# Designing a minibinder against a bacterial helix-turn-helix protein

The target was a helix-turn-helix domain-containing protein from bacteria.

Target sequence: MIATATKRRPTQVKINAEHYAQLLAAVRPSVIGSEAEYERVNTEINQLLKKGARLSPEENRLLELLTWLVAKYDDEHYQIPDAAAHEVIQFLMEERGLRNKDLEPLLGSRGVTSEVINGKRKPSKPQIKALAEFFQVKPTLFLSLD

Starting binder sequence: MSDEEILKALLEEYMESDDAEEIVKSFSDEEREVLASLVRKNAPYGERALLRVVIFIMQAYQEAKQ

Co-folded model of the target and the binder:
């Protein structure tokens, strides 16, 4: 008897591998080493964004990859703030008059809580779930682009 | 401008109006308020910062559809 189930699905949207391979071949993503490549990848990102709500699972997977590559280059060459989970948490805390200690039951120790709230540590999947339940918002608002 | 209008106007720089509207309406009023605050905080840093907010919104939308 196979007694344990494998957890493979929490981060995976099913994609068509042949379609995704075709997208990769067309776009040719790689580590960005020049301003010209940076601009080319941003153009590809803009083309994907133009699809709006009609973005396919394969195209969304590619958008995620391209976003990661551009963010790496941004961090090295530009002063661009993150659109990140900690800013969402801070906004919700301010709106509800909460302090760090109020989130400790959700996030853990005083230290871990402070680090998550201040963006020094990304929230874990259990922490994201707890935050979403507590604040009654989509858990996807606590995901980081990096 | 309202939070809904701010988000829709930003997204319309990248996609068709019907798509932008669908994405914005998928969020609750409080979620829109959070997202609009990100737009306001990032706008002074220019187009690159706003693009990162657009991508954040898009990924939040796509992940929520699962």

All structures here were predicted, and the effect of each change was judged from the modelled interface rather than measured.

## Leu38 to Ile and Ala60 to Tyr

In the starting binder, Leu38 on helix 3 lay against the target's Glu87, while Ala60 on helix 4 grazed the target's Thr140 and Leu141. With Ile and Tyr in their places, the design ranked worse and was dropped. No reliable binding arrangement emerged, so contacts could not explain the result.

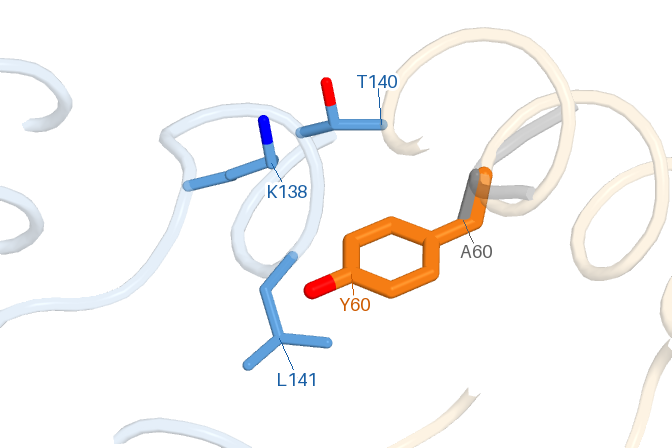
Binder Ala60 to Tyr beside target Lys138, Thr140 and Leu141, with the old side chain in gray, the new one in orange and target residues in blue. Each close-up shows one of several predicted models, with close polar atoms joined by dashes; the text goes by what most predictions agree on, which may be fewer bonds.

## Met58 to Thr

Met58, on binder helix 4, reached the target's loop residues Gly52 and Leu55. Changing it to Thr improved the modelled interface, and this design became the current lead.

Thr58 settled against target Leu49, and binder Gln62 gained a hydrogen bond to the Gly52 backbone. The shorter side chain may have left room for that bond. Farther away, binder Arg48 switched its salt bridge from target Asp74 to Glu35.

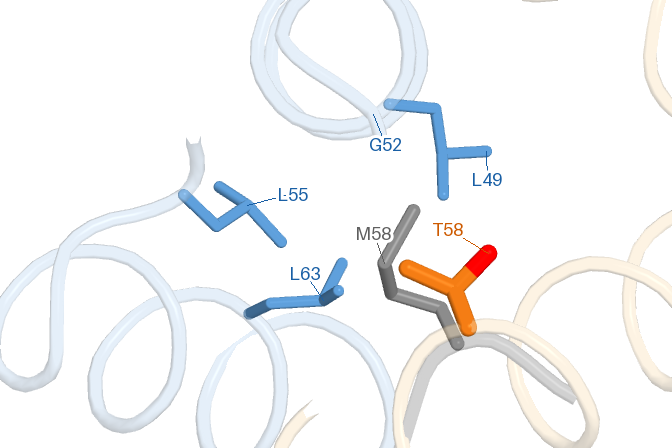
Met58 to Thr, with target Leu49, Gly52, Leu55 and Leu63.

## Met15 to Lys and Val34 to Pro

The binder's loop residue Met15 touched target Lys50 and Gly52, and Val34 on helix 3 nestled among target Val88, Phe91 and Leu92. Predicted affinity was far lower with Lys and Pro, and neither was kept.

The binder could not be placed with confidence. Proline may have disrupted the helix, or Lys15 may have been repelled by the target's Lys50.

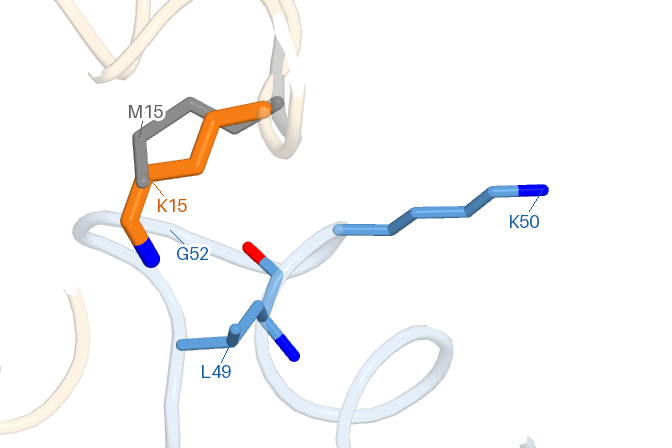
Met15 to Lys, overlaid on the earlier design's pose, near target Leu49, Lys50 and Gly52.

## Glu31 to Leu and Glu33 to Ser

On binder helix 3, Glu31 held target Lys138 through a salt bridge and a hydrogen bond to its backbone. Glu33 touched target Phe91, close to the similarly charged Glu95. The modelled interaction became much weaker with Leu and Ser, leaving the current lead in place.

There was no trustworthy complex to inspect. Leucine's side chain can make neither polar link to Lys138, which is a plausible cause, though it was not tested alone.

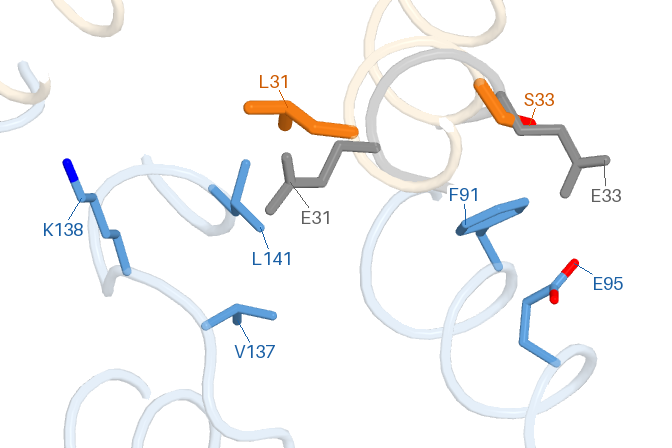
Glu31 to Leu and Glu33 to Ser, with target Phe91, Glu95 and Lys138.

## Ile55 to Thr and Thr58 to Tyr

Ile55 on binder helix 4 contacted target Ile45, Leu49, Leu63 and Thr67, and Thr58 also touched Leu49. The pair of changes was computed to be unfavorable and was discarded.

Thr55 made only faint contact. Tyr58 reached target Leu55 and Leu63 and hydrogen-bonded to the Gly52 backbone, but binder Met15 and Ile23 lost contacts in that region. The large ring may have displaced its neighbors.

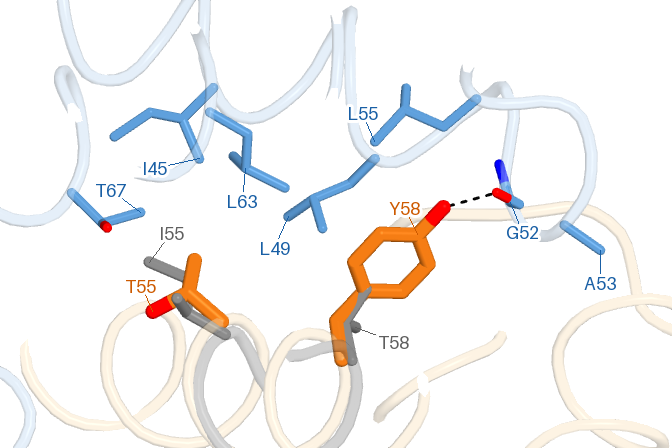
Ile55 to Thr and Thr58 to Tyr, with target Ile45, Leu49, Gly52 and Leu63.

## Ser37 to Phe and Gln59 to Leu

Two polar binder residues faced hydrophobic partners: Ser37 on helix 3 met target Phe91, and Gln59 on helix 4 met target Leu63. With Phe and Leu, the design ranked better and took over as the current lead.

Phe37 lay against Phe91, while Leu59 kept Leu63 and added target Glu64. Both probably covered nonpolar surface more effectively, although their contributions could not be separated.

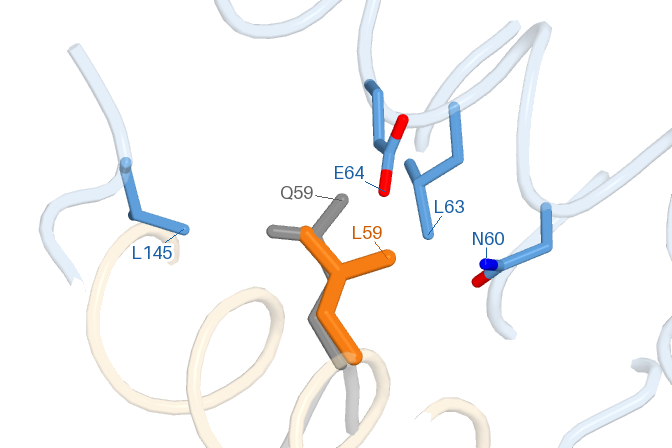
Gln59 to Leu among target Asn60, Leu63, Glu64 and Leu145.

## Ile55 to Ala and Ala64 to Ser

On binder helix 4, Ile55 now touched target Ile45, Leu49, Leu63, Thr67 and Leu145, and Ala64 touched target Lys138. Predicted affinity rose with Ala55 and Ser64, and both were carried forward.

Ser64 stayed against Lys138, while Ala55 only brushed the target. Binder Leu51 gained contact with target Asn42 and Ile45, and binder Phe37 with target Glu87, although some polar links elsewhere disappeared. Less bulk at position 55 may have let the helices seat differently.

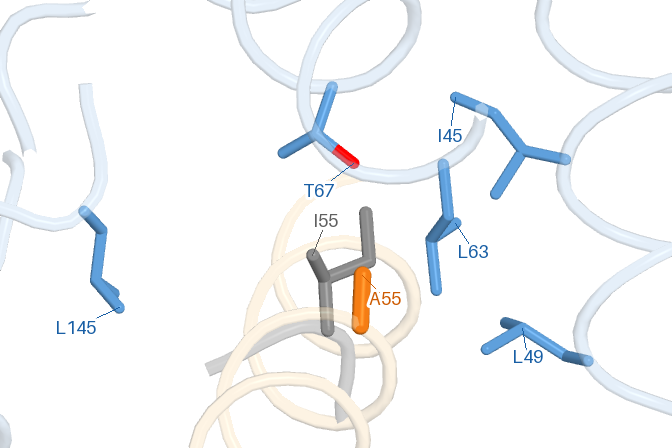
Ile55 to Ala, facing target Ile45, Leu49, Leu63, Thr67 and Leu145.

## Phe27 to Val

Phe27, in the binder loop before helix 3, made only glancing contact with target Lys138. The modelled interface deteriorated with Val, so Phe stayed.

Val27 skimmed the same lysine, but binder Ile23 came away from target Gly52 and Ala53. The ring may have mattered indirectly, by supporting the position of helix 2.

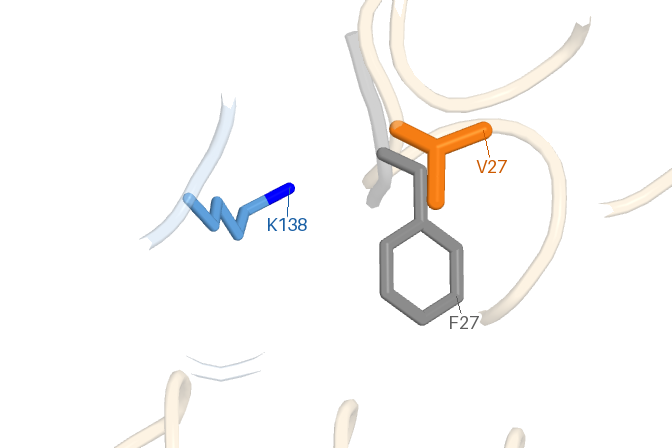
Phe27 to Val beside target Lys138.

## Phe37 to Leu and Glu63 to Asn

Binder Phe37 spanned target Glu87 and Phe91, and Glu63 on helix 4 rested against target Thr140. The design with Leu and Asn ranked below the current lead.

Leu37 retained only Phe91, and binder Val34 lost target Leu141. Asn63 formed hydrogen bonds to target Asn60 and Glu64, but the new polar contacts apparently did not make up for the lost packing.

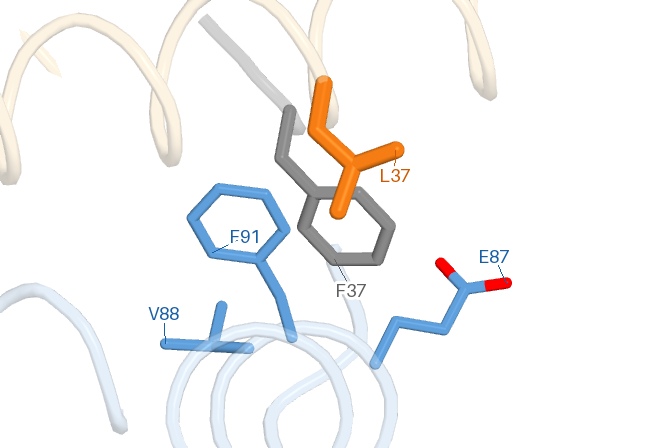
Phe37 to Leu, with target Glu87, Val88 and Phe91.

## Glu30 to Asp and Val34 to Gly

On binder helix 3, Glu30 sat loosely near target Arg96 and Gln136, while Val34 fitted against target Val88, Leu92 and Leu141. These changes were computed to be strongly unfavorable and were dropped.

Asp30 formed a salt bridge with Arg96 but also approached the target's negative Glu95. Gly34 gave up valine's contacts, and binder Glu31 lost its salt bridge to target Lys138. Glycine probably left a hydrophobic gap and loosened the helix.

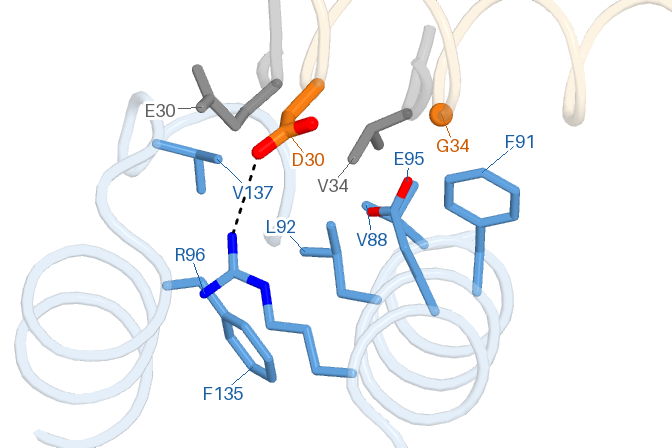
Glu30 to Asp and Val34 to Gly, with target Val88, Leu92, Glu95 and Arg96.

## Glu22 to Asn and Phe37 to Ile

Glu22 on binder helix 2 touched target Ala53, and Phe37 covered target Glu87 and Phe91. With Asn and Ile, predicted affinity fell sharply, and the current lead stood.

Asn22 had no consistent partner, and Ile37 reached only Phe91. Lost contact at either site could have contributed, as could a poor fit of the branched isoleucine.

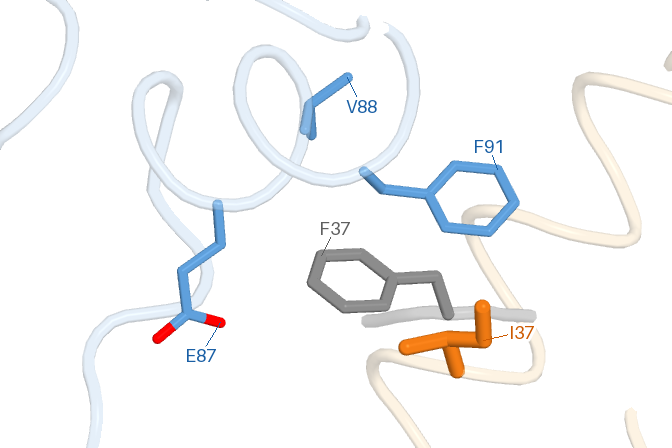
Phe37 to Ile, with target Glu87, Val88 and Phe91.

## Asp19 to Thr

Asp19 on binder helix 2 lay against target Gly52 and Ala53 and formed a salt bridge with Arg54. Thr left the ranking essentially unchanged and was not adopted.

Thr19 hydrogen-bonded to the Ala53 backbone, and binder Gln62 gained bonds to the backbone of the same target loop. These may have offset the missing salt bridge.

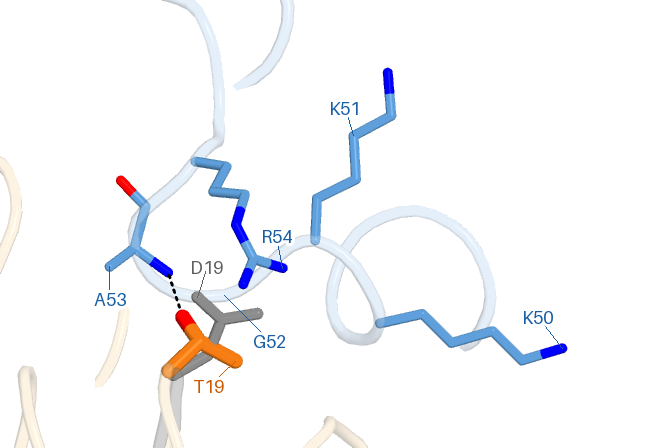
Asp19 to Thr beside target Gly52, Ala53 and Arg54.

## Met15 to Leu and Phe37 to Tyr

Binder Met15 contacted target Lys50 and Gly52, while Phe37 still met target Glu87 and Phe91. The modelled interface deteriorated greatly with Leu and Tyr, and both were rejected.

Leu15 kept only Gly52, and Tyr37 only Phe91. Binder Tyr14, Glu22 and Ile23 also lost contacts between target Leu49 and Ala53. Leucine may have unsettled that region, or tyrosine's added hydroxyl may have shifted the binder.

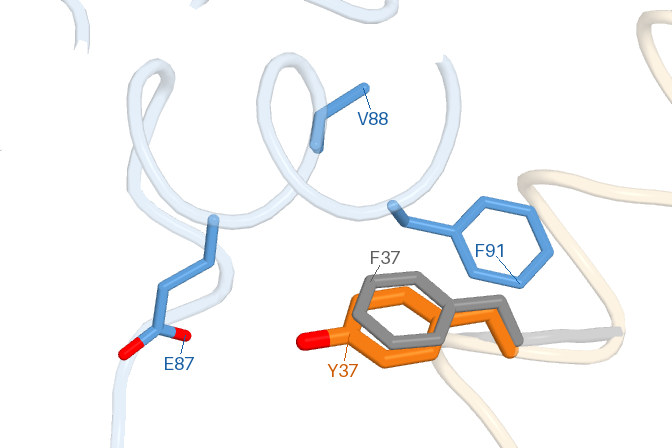
Phe37 to Tyr, with target Glu87, Val88 and Phe91.

## Glu31 to Asp and Ala60 to Leu

Binder Glu31 made its polar links to target Lys138 and touched Val137 and Leu141. Binder Ala60 scarcely reached target Lys138, Thr140 and Leu141. The modelled interaction grew stronger with Asp and Leu, making this design the current lead.

Asp31 preserved both the salt bridge and the backbone hydrogen bond. Leu60 rested against Lys138 and Thr140, and binder Glu63 gained a hydrogen bond to Thr140. Leucine plausibly filled spare space while the shorter acid maintained the pairing, but neither change was isolated.

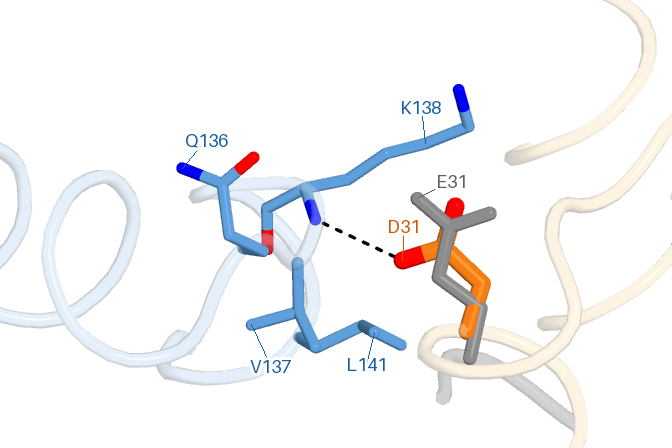
Glu31 to Asp, with target Gln136, Val137, Lys138 and Leu141.

## Tyr45 to Phe and Arg48 to His

Tyr45 on binder helix 3 touched target Pro81. Arg48 on helix 4 contacted target Asn42 and formed a salt bridge with Glu39. Predicted affinity was about the same with Phe and His, so the current lead was retained.

Phe45 still met Pro81, suggesting that the hydroxyl was dispensable. His48 hydrogen-bonded to target Tyr38 and Glu39, perhaps compensating for the salt bridge.

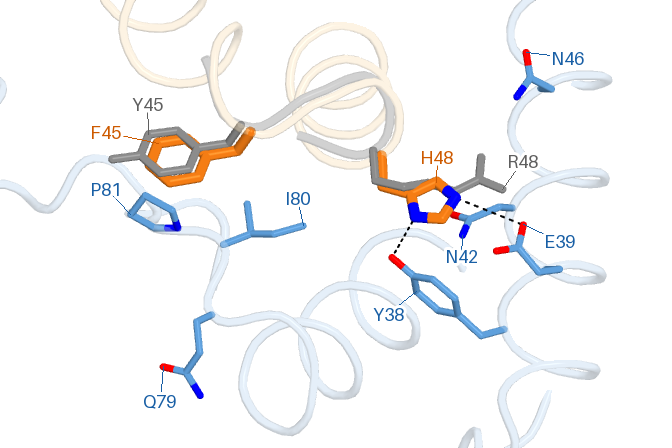
Tyr45 to Phe and Arg48 to His, with target Tyr38, Glu39, Asn42 and Pro81.

## Glu30 to Pro and Glu33 to Ala

Binder Glu30 touched target Gln136, and Glu33 lay against target Phe91, pairing with Arg96 but sitting near Glu95. The design with Pro and Ala ranked about level with the current lead and was not kept.

Pro30 and Ala33 preserved the Gln136 and Phe91 contacts. Proline is often tolerated near the start of a helix, as position 30 was, and removing Glu33 may have relieved about as much repulsion as it cost in attraction.

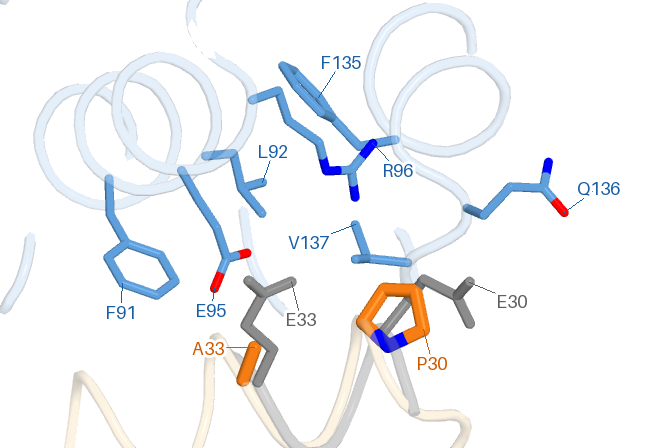
Glu30 to Pro and Glu33 to Ala, with target Phe91, Glu95, Arg96 and Gln136.

## Tyr14 to Trp and Ala49 to Leu

Tyr14 on binder helix 1 leaned on target Leu49, and Ala49 on binder helix 4 grazed target Ile80. Enlarging both made the modelled interaction far weaker, and the changes were discarded.

Trp14 kept its partner and added a hydrogen bond to target Asn46, while the binder's new leucine met Ile80 more fully. These contacts did not explain the decline.

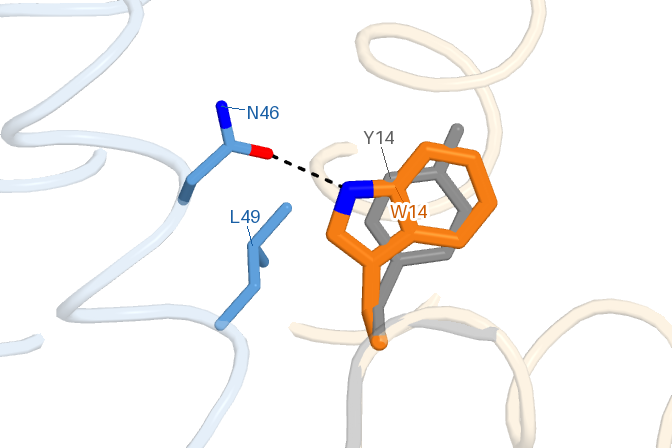
Tyr14 to Trp beside target Asn46 and Leu49.

## Glu22 to Gln and Leu51 to Phe

Binder Glu22 touched target Ala53, and Leu51 on helix 4 sat against target Asn42 and Ile45. With Gln and Phe, the design ranked worse and was set aside.

Gln22 kept Ala53, while Phe51 extended its contacts to target Asn46 and Leu49. Crowding by the ring or the lost charge at position 22 may have mattered, but the contacts showed no clear cause.

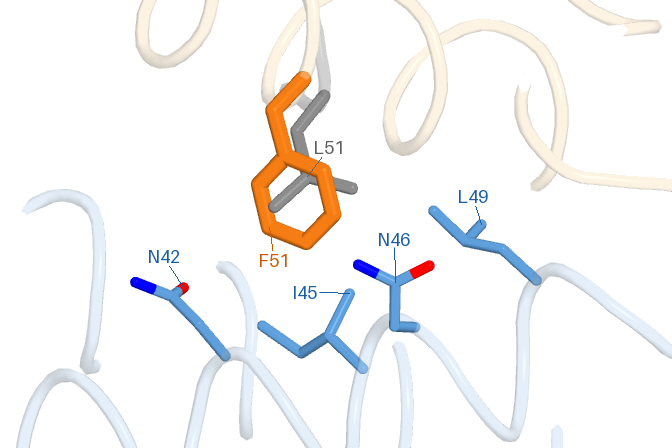
Leu51 to Phe, with target Asn42, Ile45, Asn46 and Leu49.

## The final design

The best design came from Glu31 to Asp and Ala60 to Leu, added to Met58 to Thr, Ser37 to Phe, Gln59 to Leu, Ile55 to Ala and Ala64 to Ser. It ranked far better than the start, and its interface was predicted with confidence.

Final binder sequence: MSDEEILKALLEEYMESDDAEEIVKSFSDEDREVLAFLVRKNAPYGERALLRVVAFITLLYQESKQ

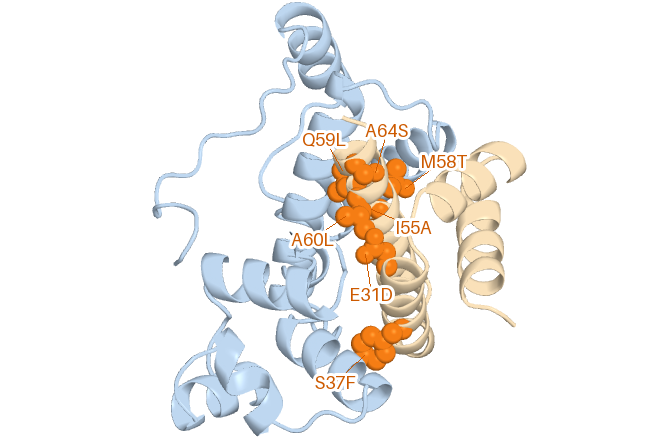
The final complex, with the target in pale blue, the binder in pale orange and side chains that differ from the start as orange spheres.

## What this target wants from a binder

On binder helix 3, the predictions favored an acid at position 31 to engage target Lys138, valine at 34 against target Val88, Leu92 and Leu141, and phenylalanine at 37 across target Glu87 and Phe91.

On helix 4, they favored small residues at 55 and 58, facing target Leu49 and Leu63, together with leucines at 51, 59 and 60. Binder Tyr14, Met15 and Ile23 covered the target from Leu49 to Ala53, probably supported by binder Phe27. Binder positions 19, 30, 33, 45 and 48 each accepted an alternative with little predicted effect.

The predictions argued against Val at 27, Leu at 31, Pro or Gly at 34, and Leu, Ile or Tyr at 37. Designs that added aromatic bulk at 14, 51, 58 or 60 also ranked worse, even where the new ring gained contacts. Apart from Val27, all of these came paired with another change, so they are likely things to avoid rather than isolated causes.